The target is a transcription regulator AsnC/Lrp ligand binding domain-containing protein.

Target sequence: MILGHRLRLDPAKLGRGLQALLSVQVRPHRRELVGPFVERIRALPESLTVFHLTGPDDYLVHVAVADMTDLQRLVLDEFTSRREVARVETRLIFQQWDCGPMLPPSPTAQTG

Starting minibinder: GRSYEQVFRLEKNGIPFKTTFSFDDGRVTPRFEGEPENRRIARRFYREAQRQTRNPARIAFLLVEKLYNYLLNQ

Computed backbone of the complex, before any changes:
């Protein structure tokens, strides 16, 4: 099954040469707060991927920004400014490697 | 009052830094974790950042920038 084709852009060539992973704790876990928060984060131009985690943090957000000043603005304006955000853990990314295409598992590997 | 934490984790070539900034109604309290040598480096950069600005949130990100640049040169 092929889900489609996507244009993949290098963030550095778009002026977003600094990448980070933001691990976010939301408190309290109320649907009326969490839903709007997630929708806002998904809509940010800086957000590349958002993961909902089993814990201890609720979300992991992969972001790309221009520099450290832009990262500060993003985190302060869109994350720590929100009452529902109790904790943000930031990890800067030095390198990212893309991996090959996803293939189905081999159904016959165990017949030997 | 509102309380939240910002945590920064940076590591390169086996040199780790973890700093936690606890914000409590505008007051900022840093905590430096790790081996004593690494904590001393982080505290030195934090004092440098404090001399550059009095804004607590800006101090936190200046420290992170100093640690990031330090690690790039390791």
């Amino acid at each position: 099954m092929i889900l489609g084709h996507r244009l993949r852009l290098d963030p550095a060539k778009l002026g977003r040469g600094l990448q980070a992973l933001l691990s976010v704790q939301v408190r309290p876990h109320r649907r009326e707060l969490v839903g709007p928060f997630v929708e806002r984060i998904r809509a940010l131009p800086e957000s590349l991927t958002v993961f909902h985690l089993t814990g201890p943090d609720d979300y992991l957000v992969h972001v790309a920004v221009a520099d450290m000043t832009d990262l500060q603005r993003l985190v302060l304006d869109e994350f720590t400014s929100r009452r529902e955000v109790a904790r943000v853990e930031t990890r800067l990314i030095f390198q990212q490697w893309d991996c090959g295409p996803m293939l189905p598992p081999s159904p016959t590997a165990q017949t030997g | 009052g509102r309380s939240y934490e910002q945590v920064f984790r940076l590591e390169k070539n086996g040199i780790p830094f973890k700093t936690t900034f606890s914000f409590d109604d505008g007051r900022v309290t840093p905590r430096f974790e790790g081996e004593p040598e690494n904590r001393r480096i982080a505290r030195r950069f934090y004092r440098e950042a404090q001399r550059q600005t009095r804004n607590p949130a800006r101090i936190a990100f200046l420290l992170v920038e100093k640690l990031y640049n330090y690690l790039l040169n390791q």

All structures and binding effects described here are predicted by computation, and none is measured in the laboratory.

## Variant 1

The starting binder receives R2Q, F8Y and E65R. Its loop residue R2 hydrogen-bonds to the backbone of target T80, R82 and V85, while F8 in strand 1 rests on target T90 and E65 in helix 2 on target M68.

Predicted binding is greatly reduced, and the starting design remains the parent. No reliable complex emerges, so the damage cannot be traced to any one substitution.

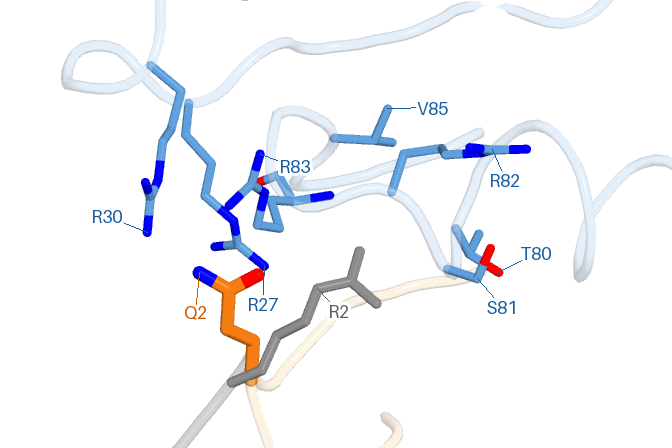
R2Q near target T80, R82 and V85, with the old side chain gray, the new one orange and target residues blue. Here and below, any dashes link polar atoms that lie close in one sampled model; the text counts only contacts that most of the models share.

## Variant 2

Y68F removes a hydroxyl from binder helix 2, where the tyrosine lies against target L18, M68, L92 and F94.

Predicted binding is essentially unchanged, and the parent stays. Phenylalanine keeps these contacts except target M68, and binder R58 gains packing with target Q72. The hydroxyl appears dispensable on this hydrophobic patch.

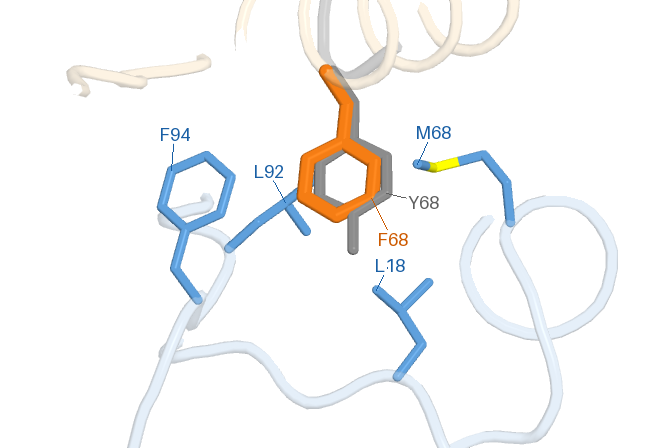
Y68F with target L18, M68, L92 and F94.

## Variant 3

This variant combines R9I, Y68N and L72F. Binder R9 forms a salt bridge with target E89, pairs with the T90 backbone and lies against the like-charged R91. Binder Y68 covers the hydrophobic patch, and L72 touches target F94.

The combination is expected to reduce affinity and is dropped. I9 keeps the backbone pairing without the salt bridge, N68 only grazes target M68, and F72 still meets target F94. Binder K12, R58 and F61 also lose contacts. The missing charge pair and the uncovered patch are both plausible causes.

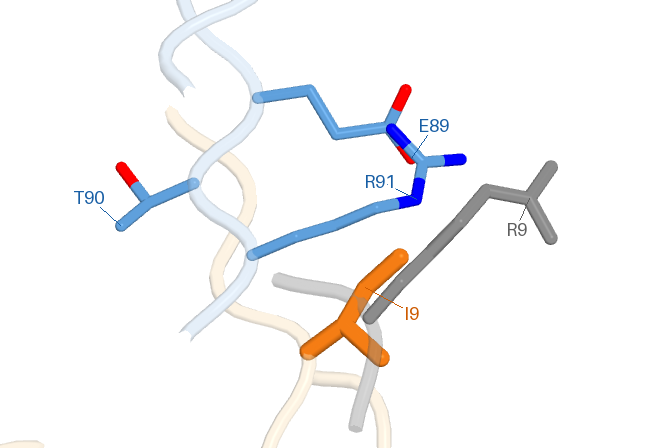
R9I with target E89, T90 and R91.

## Variant 4

F8Y alone adds a hydroxyl to the binder ring that sits on target T90.

The variant is inferior by the score, so F8 stays. Tyrosine still touches target T90, but binder R58 loses its hydrogen bond to target Q72, and binder F61 loses target L71. The hydroxyl may be awkward to bury and may disturb the seating of helix 2.

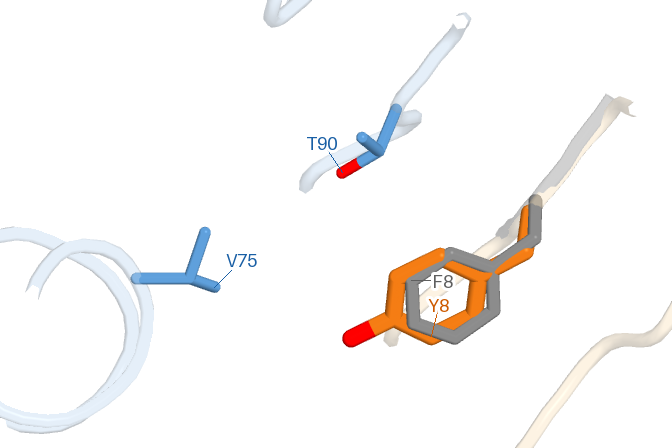
F8Y with target V75 and T90.

## Variant 5

Binder helix 2 takes A57E, F61W and Y68K. A57 touches target L76, F61 lies across target L71, Q72, V75 and L76, and Y68 meets target L18, M68, L92 and F94.

Predicted binding is improved, and this variant becomes the parent. E57 keeps target L76, while W61 trades L76 for M68. K68 retains target L92 and F94, probably through the hydrocarbon stretch of lysine. The gain belongs to the set, since none of these substitutions is tested alone.

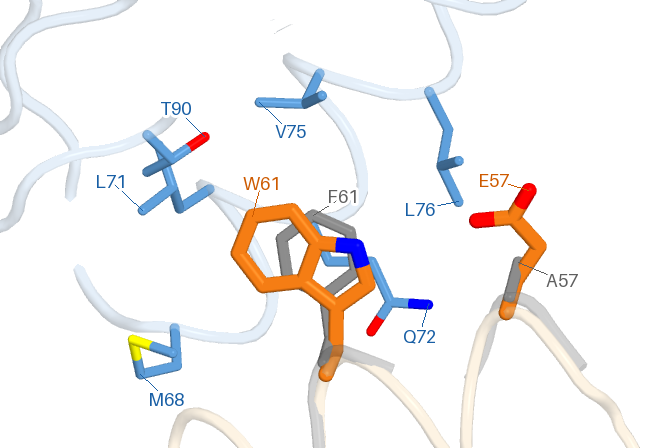
F61W and A57E with target M68, L71, Q72, V75 and L76.

## Variant 6

The substitutions are R9K, K12E, E57R and R58Q. In the parent, R9 pairs with target E89, K12 lies on target F94, E57 touches target L76, and R58 brushes target Q72.

These changes are expected to reduce affinity sharply and are discarded. The binder has no dependable placement on the target. The charge reversals at 12 and 57 are suspects, but no contacts are available to check this.

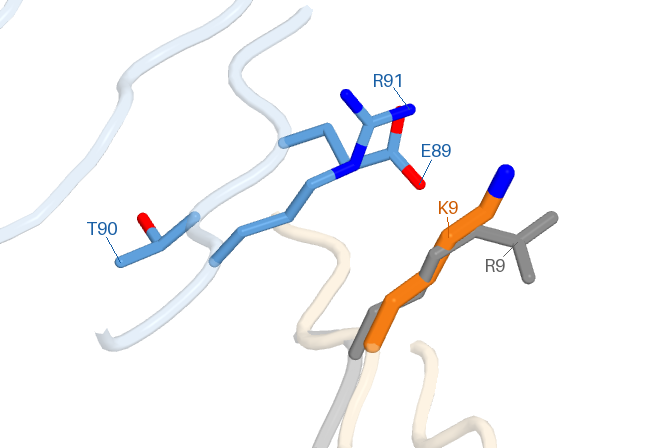
R9K with target E89, T90 and R91.

## Variant 7

R2A and F8S shorten two binder side chains, and V64Y enlarges one in helix 2. R2 bonds to the backbone of target T80, R82 and V85 and touches R83. F8 rests on target T90, and V64 on target M68.

By the score this variant is far inferior, and the parent holds. A2 makes no lasting contact, S8 hardly reaches target T90, and binder Y4 and Q6 lose some packing. Y64 touches target M68, T90 and L92 and bonds to the T90 backbone. Its added contacts apparently cannot replace those lost along the binder's first residues, or its bulk is itself a burden.

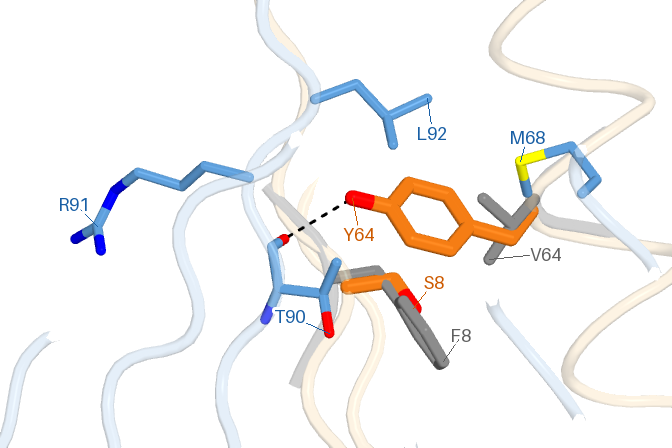
V64Y and F8S with target M68, T90, R91 and L92.

## Variant 8

Here the binder carries R2V, E11K, R58E and L72F. R2 holds the target backbone around R82, E11 and R58 lightly touch target F94 and Q72 respectively, and L72 rests on target F94.

A large loss of affinity is predicted, and nothing is carried forward. The modelled complex is too uncertain to interpret. Valine cannot make the side-chain hydrogen bonds of R2, though the other substitutions may matter as well.

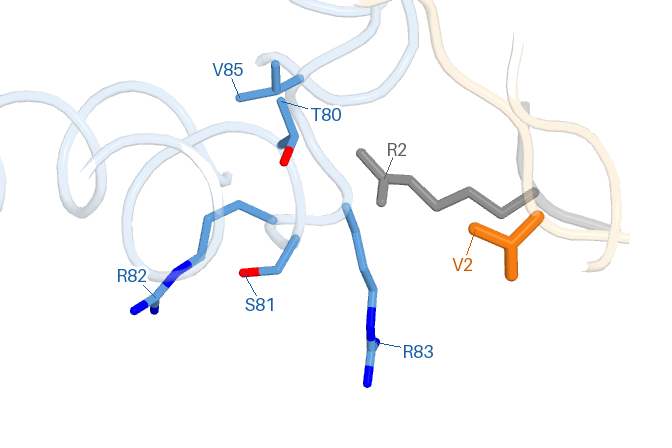
R2V with target T80, R82, R83 and V85.

## Variant 9

R2L, V7N, R9H and E57V are made together. Binder V7, in strand 1, pairs with the backbone of target V88 and T90 and lies against R87 and E89. Binder R2 bonds to the target backbone, R9 pairs with target E89, and E57 touches target L76.

Predicted binding is strongly reduced, leaving the parent in place. No trustworthy binding arrangement is found. Altering several positions along the paired strand and its leading loop may weaken the alignment of the two proteins.

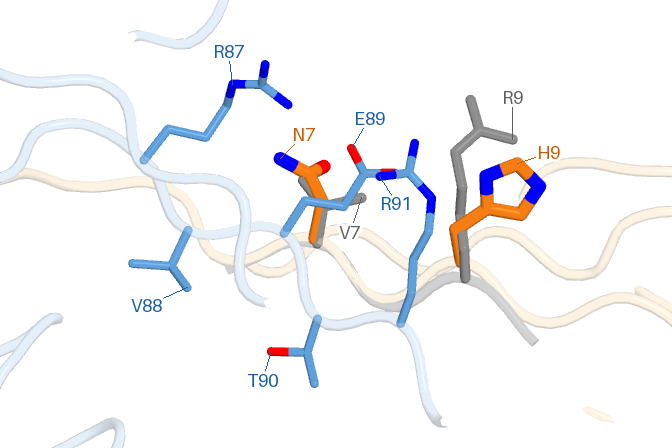
V7N and R9H with target R87, V88, E89, T90 and R91.

## Variant 10

V64A trims the binder helix 2 residue that sits against target M68.

This substitution is expected to enhance affinity, and the variant is the new parent. Alanine makes only faint contact with target M68, while binder Q6 exchanges packing on target T80 for a hydrogen bond to T90. A smaller side chain may let the helix settle more comfortably, and alanine also favors helical structure more than valine does.

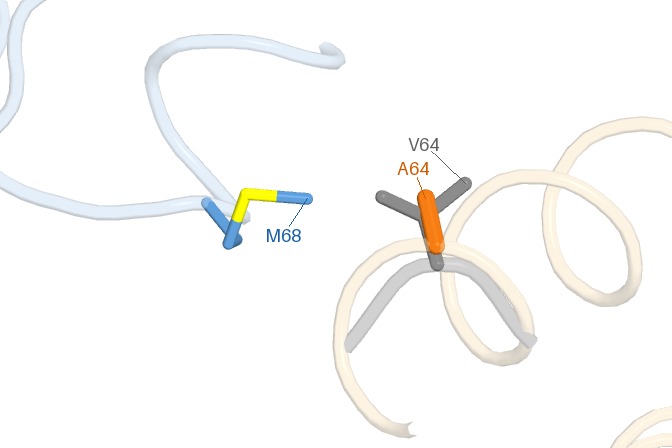
V64A with target M68.

## Variant 11

The next set is R2H, R9L, N38L and I59A. Binder R2 bonds to the backbone of target T80, R82 and V85, and R9 makes the salt bridge to target E89. Binder N38 in helix 1 and I59 in helix 2 have no persistent target contact.

The result is inferior by the score and is set aside. H2 preserves the hydrogen bonds, and L9 keeps the backbone pairing but loses the salt bridge. Binder L10 loses target L92, and binder K12 and L71 lose target F94. This end of the interface seems to loosen, although L38 and A59, still away from the target, could act through the binder's fold.

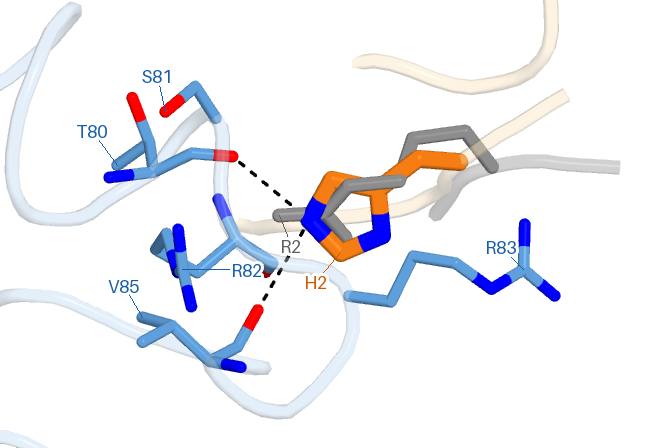
R2H with target T80, R82, R83 and V85.

## Variant 12

This variant introduces E5S, V7F and E57K. Binder E5 pairs with the backbone of target A86 and V88 and forms a salt bridge with R87. V7 lies between target R87 and E89, and E57 skims target Q72 and L76.

Predicted binding is reduced by a wide margin, so the parent is retained. The model gives no credible complex. Losing the acid beside target R87, crowding the strand and reversing the charge at 57 are all possible causes.

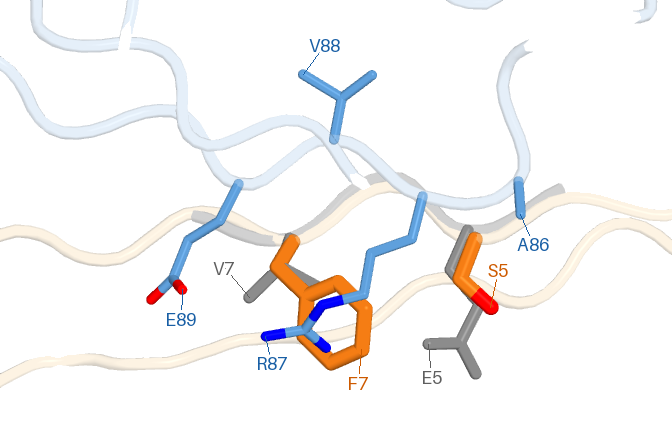
V7F and E5S with target A86, R87, V88 and E89.

## Variant 13

R2H is combined with R9P and E57D. Binder R2 bonds to the target backbone around R82, R9 engages target E89, T90 and R91, and E57 lightly touches target Q72 and L76.

The variant is far inferior by the score and is not kept. H2 retains the hydrogen bonds and D57 rests on target L76, but P9 touches only target R91. Binder L10 and K12 lose target L92 and F94. Proline lacks a backbone amide hydrogen, so the broken pairing with target T90, along with the lost salt bridge, is a likely cause.

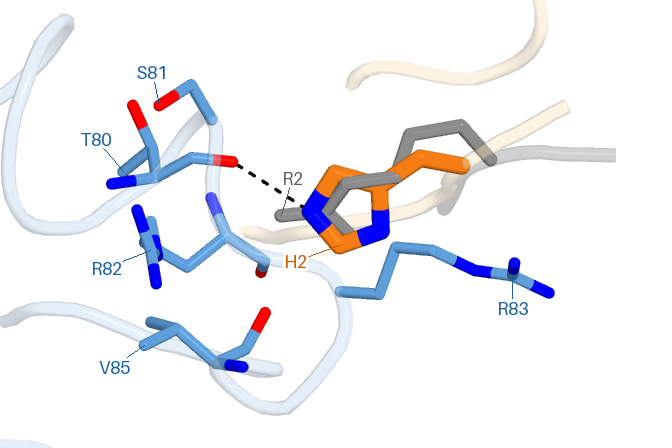
R2H with target T80, S81, R82, R83 and V85.

## Variant 14

E5F alone puts an aromatic ring in place of the binder glutamate that forms a salt bridge with target R87.

Predicted binding is reduced, and E5 stays. F5 keeps the backbone bonds to target A86 and V88 and still lies against R87. With those contacts intact, the loss of negative charge beside the arginine is the simplest explanation.

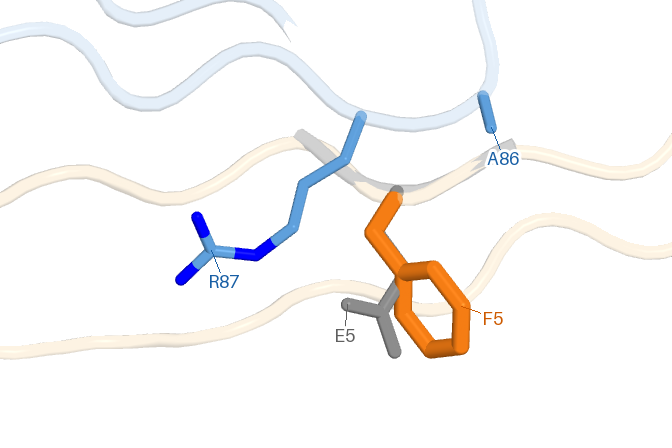
E5F with target A86 and R87.

## Variant 15

The binder takes V7L, R9Q, E11N and L71I. V7 lies against target R87 and E89, and R9 against target E89 and R91. Binder E11 grazes target F94, while L71 in helix 2 packs against it.

The set is expected to reduce affinity greatly and is abandoned. L7, N11 and I71 keep their predecessors' contacts, but Q9 retains only the backbone pairing with target T90. Nearer the binder's N terminus, contacts shift: R2 loses its bond to target V85 and Y4 loses target A86. The missing salt bridge probably contributes, though the contacts do not clearly explain so large a drop.

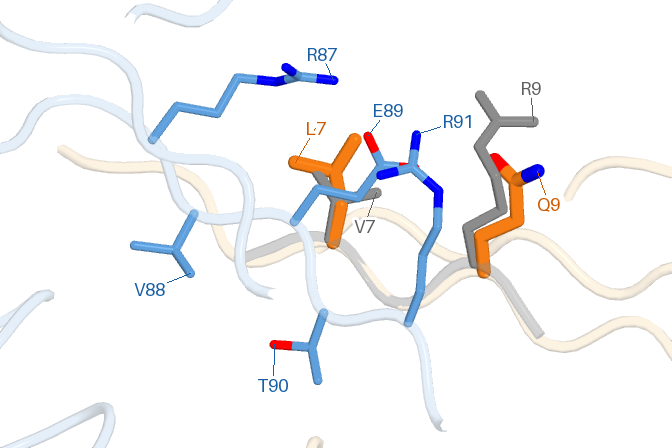
V7L and R9Q with target R87, E89, T90 and R91.

## Variant 16

The substitutions are E5D, N55D, R58D and W61F. Binder E5 pairs with target R87, loop residue N55 has no stable target contact, R58 hydrogen-bonds to target Q72, and W61 covers target M68, L71, Q72 and V75.

This variant is superior by the score and becomes the parent. D5 stays against target R87 without the salt bridge, D55 remains off the target, and D58 also bonds to target Q72. F61 gives up target M68, and binder Q6 loses its bond to target T90. The contacts do not explain the gain. Added negative charge may suit the arginine-rich target or stabilize the start of helix 2, but no substitution can be credited individually.

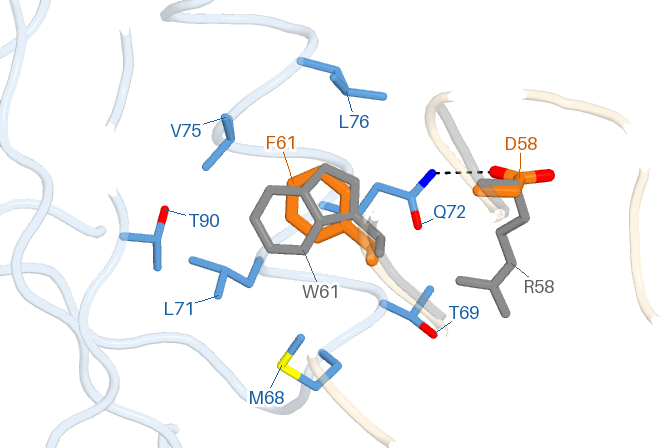
W61F and R58D with target M68, L71, Q72 and V75.

## Variant 17

D5F replaces the binder aspartate that lies against target R87 and pairs with the backbone of A86 and V88.

The substitution is expected to reduce affinity, so D5 remains. Phenylalanine makes the same contacts. Together with variant 14, this suggests that an acid near target R87 is useful even without a direct salt bridge.

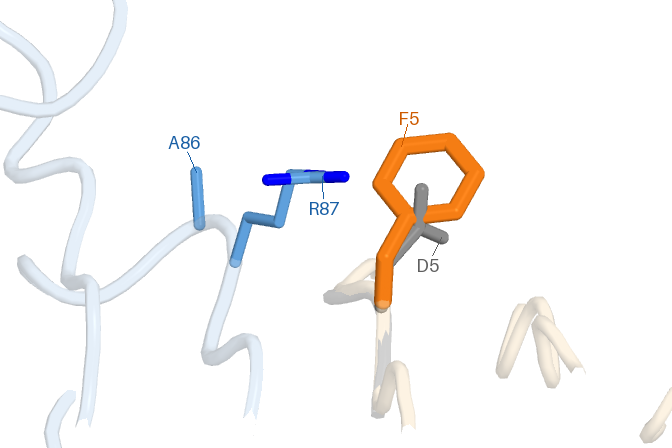
D5F with target A86 and R87.

## Variant 18

This variant carries R2H, K12Y, F17I and F61W. Binder R2 bonds to the backbone of target T80, R82 and V85, and K12 rests on target F94. F17 in strand 2 makes no lasting target contact, and F61 lies on target L71, Q72 and V75.

Predicted binding is greatly reduced, and the parent stands. H2 loses the bond to target V85, Y12 keeps target F94, W61 adds target M68, and I17 stays off the interface. These modest changes hardly explain the size of the loss, which may partly reflect an effect of F17I on the binder's fold.

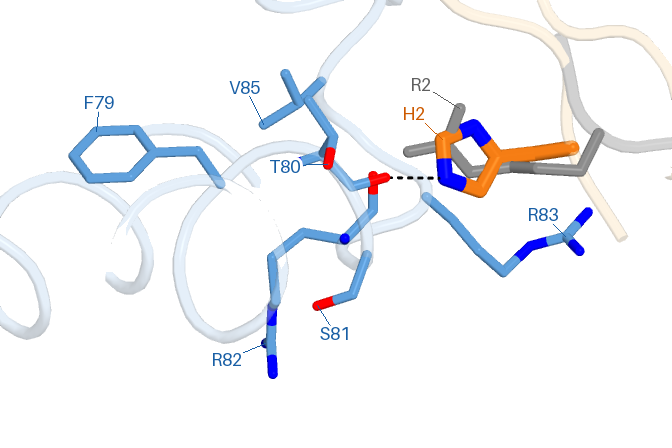
R2H with target T80, R82, R83 and V85.

## The final design

Variant 16 is the best design overall, and by the score it is far superior to the start, with a confidently predicted interface. It carries E5D, N55D, A57E, R58D, V64A and Y68K, and position 61 has returned to phenylalanine.

Final sequence: GRSYDQVFRLEKNGIPFKTTFSFDDGRVTPRFEGEPENRRIARRFYREAQRQTRDPEDIAFLLAEKLKNYLLNQ

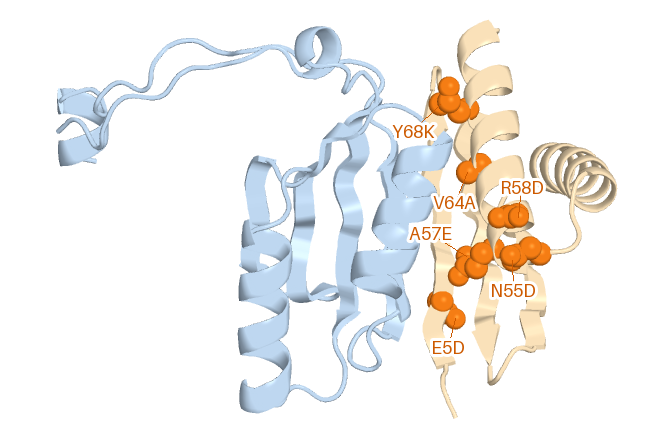
The final complex, with the target pale blue, the binder pale orange and side chains that differ from the start as orange spheres.

## What the target wants

The predictions favor a binder strand whose positions 5, 7 and 9 pair with the backbone of target A86, V88 and T90. They prefer an acid at 5 beside target R87, and phenylalanine over tyrosine at 8. They also support keeping binder R2 against the target backbone around R82, V7 between target R87 and E89, and R9 paired with target E89. Every variant replacing these three fares worse, though none is replaced alone.

On binder helix 2, the favored design has an aromatic residue at 61 against target L71, Q72 and V75, a hydrogen-bonding partner for target Q72 at 58, and a small residue at 64. Target L92 and F94 are covered by binder L10, K12, K68, L71 and L72, with position 68 accepting either a ring or the long chain of lysine. The acids at 55, 57 and 58 are supported only as parts of combinations.

The predictions argue against phenylalanine at 5 and, less directly, against proline in the paired strand, a short side chain at 2 or 8, bulk at 64 and positive charge at 57.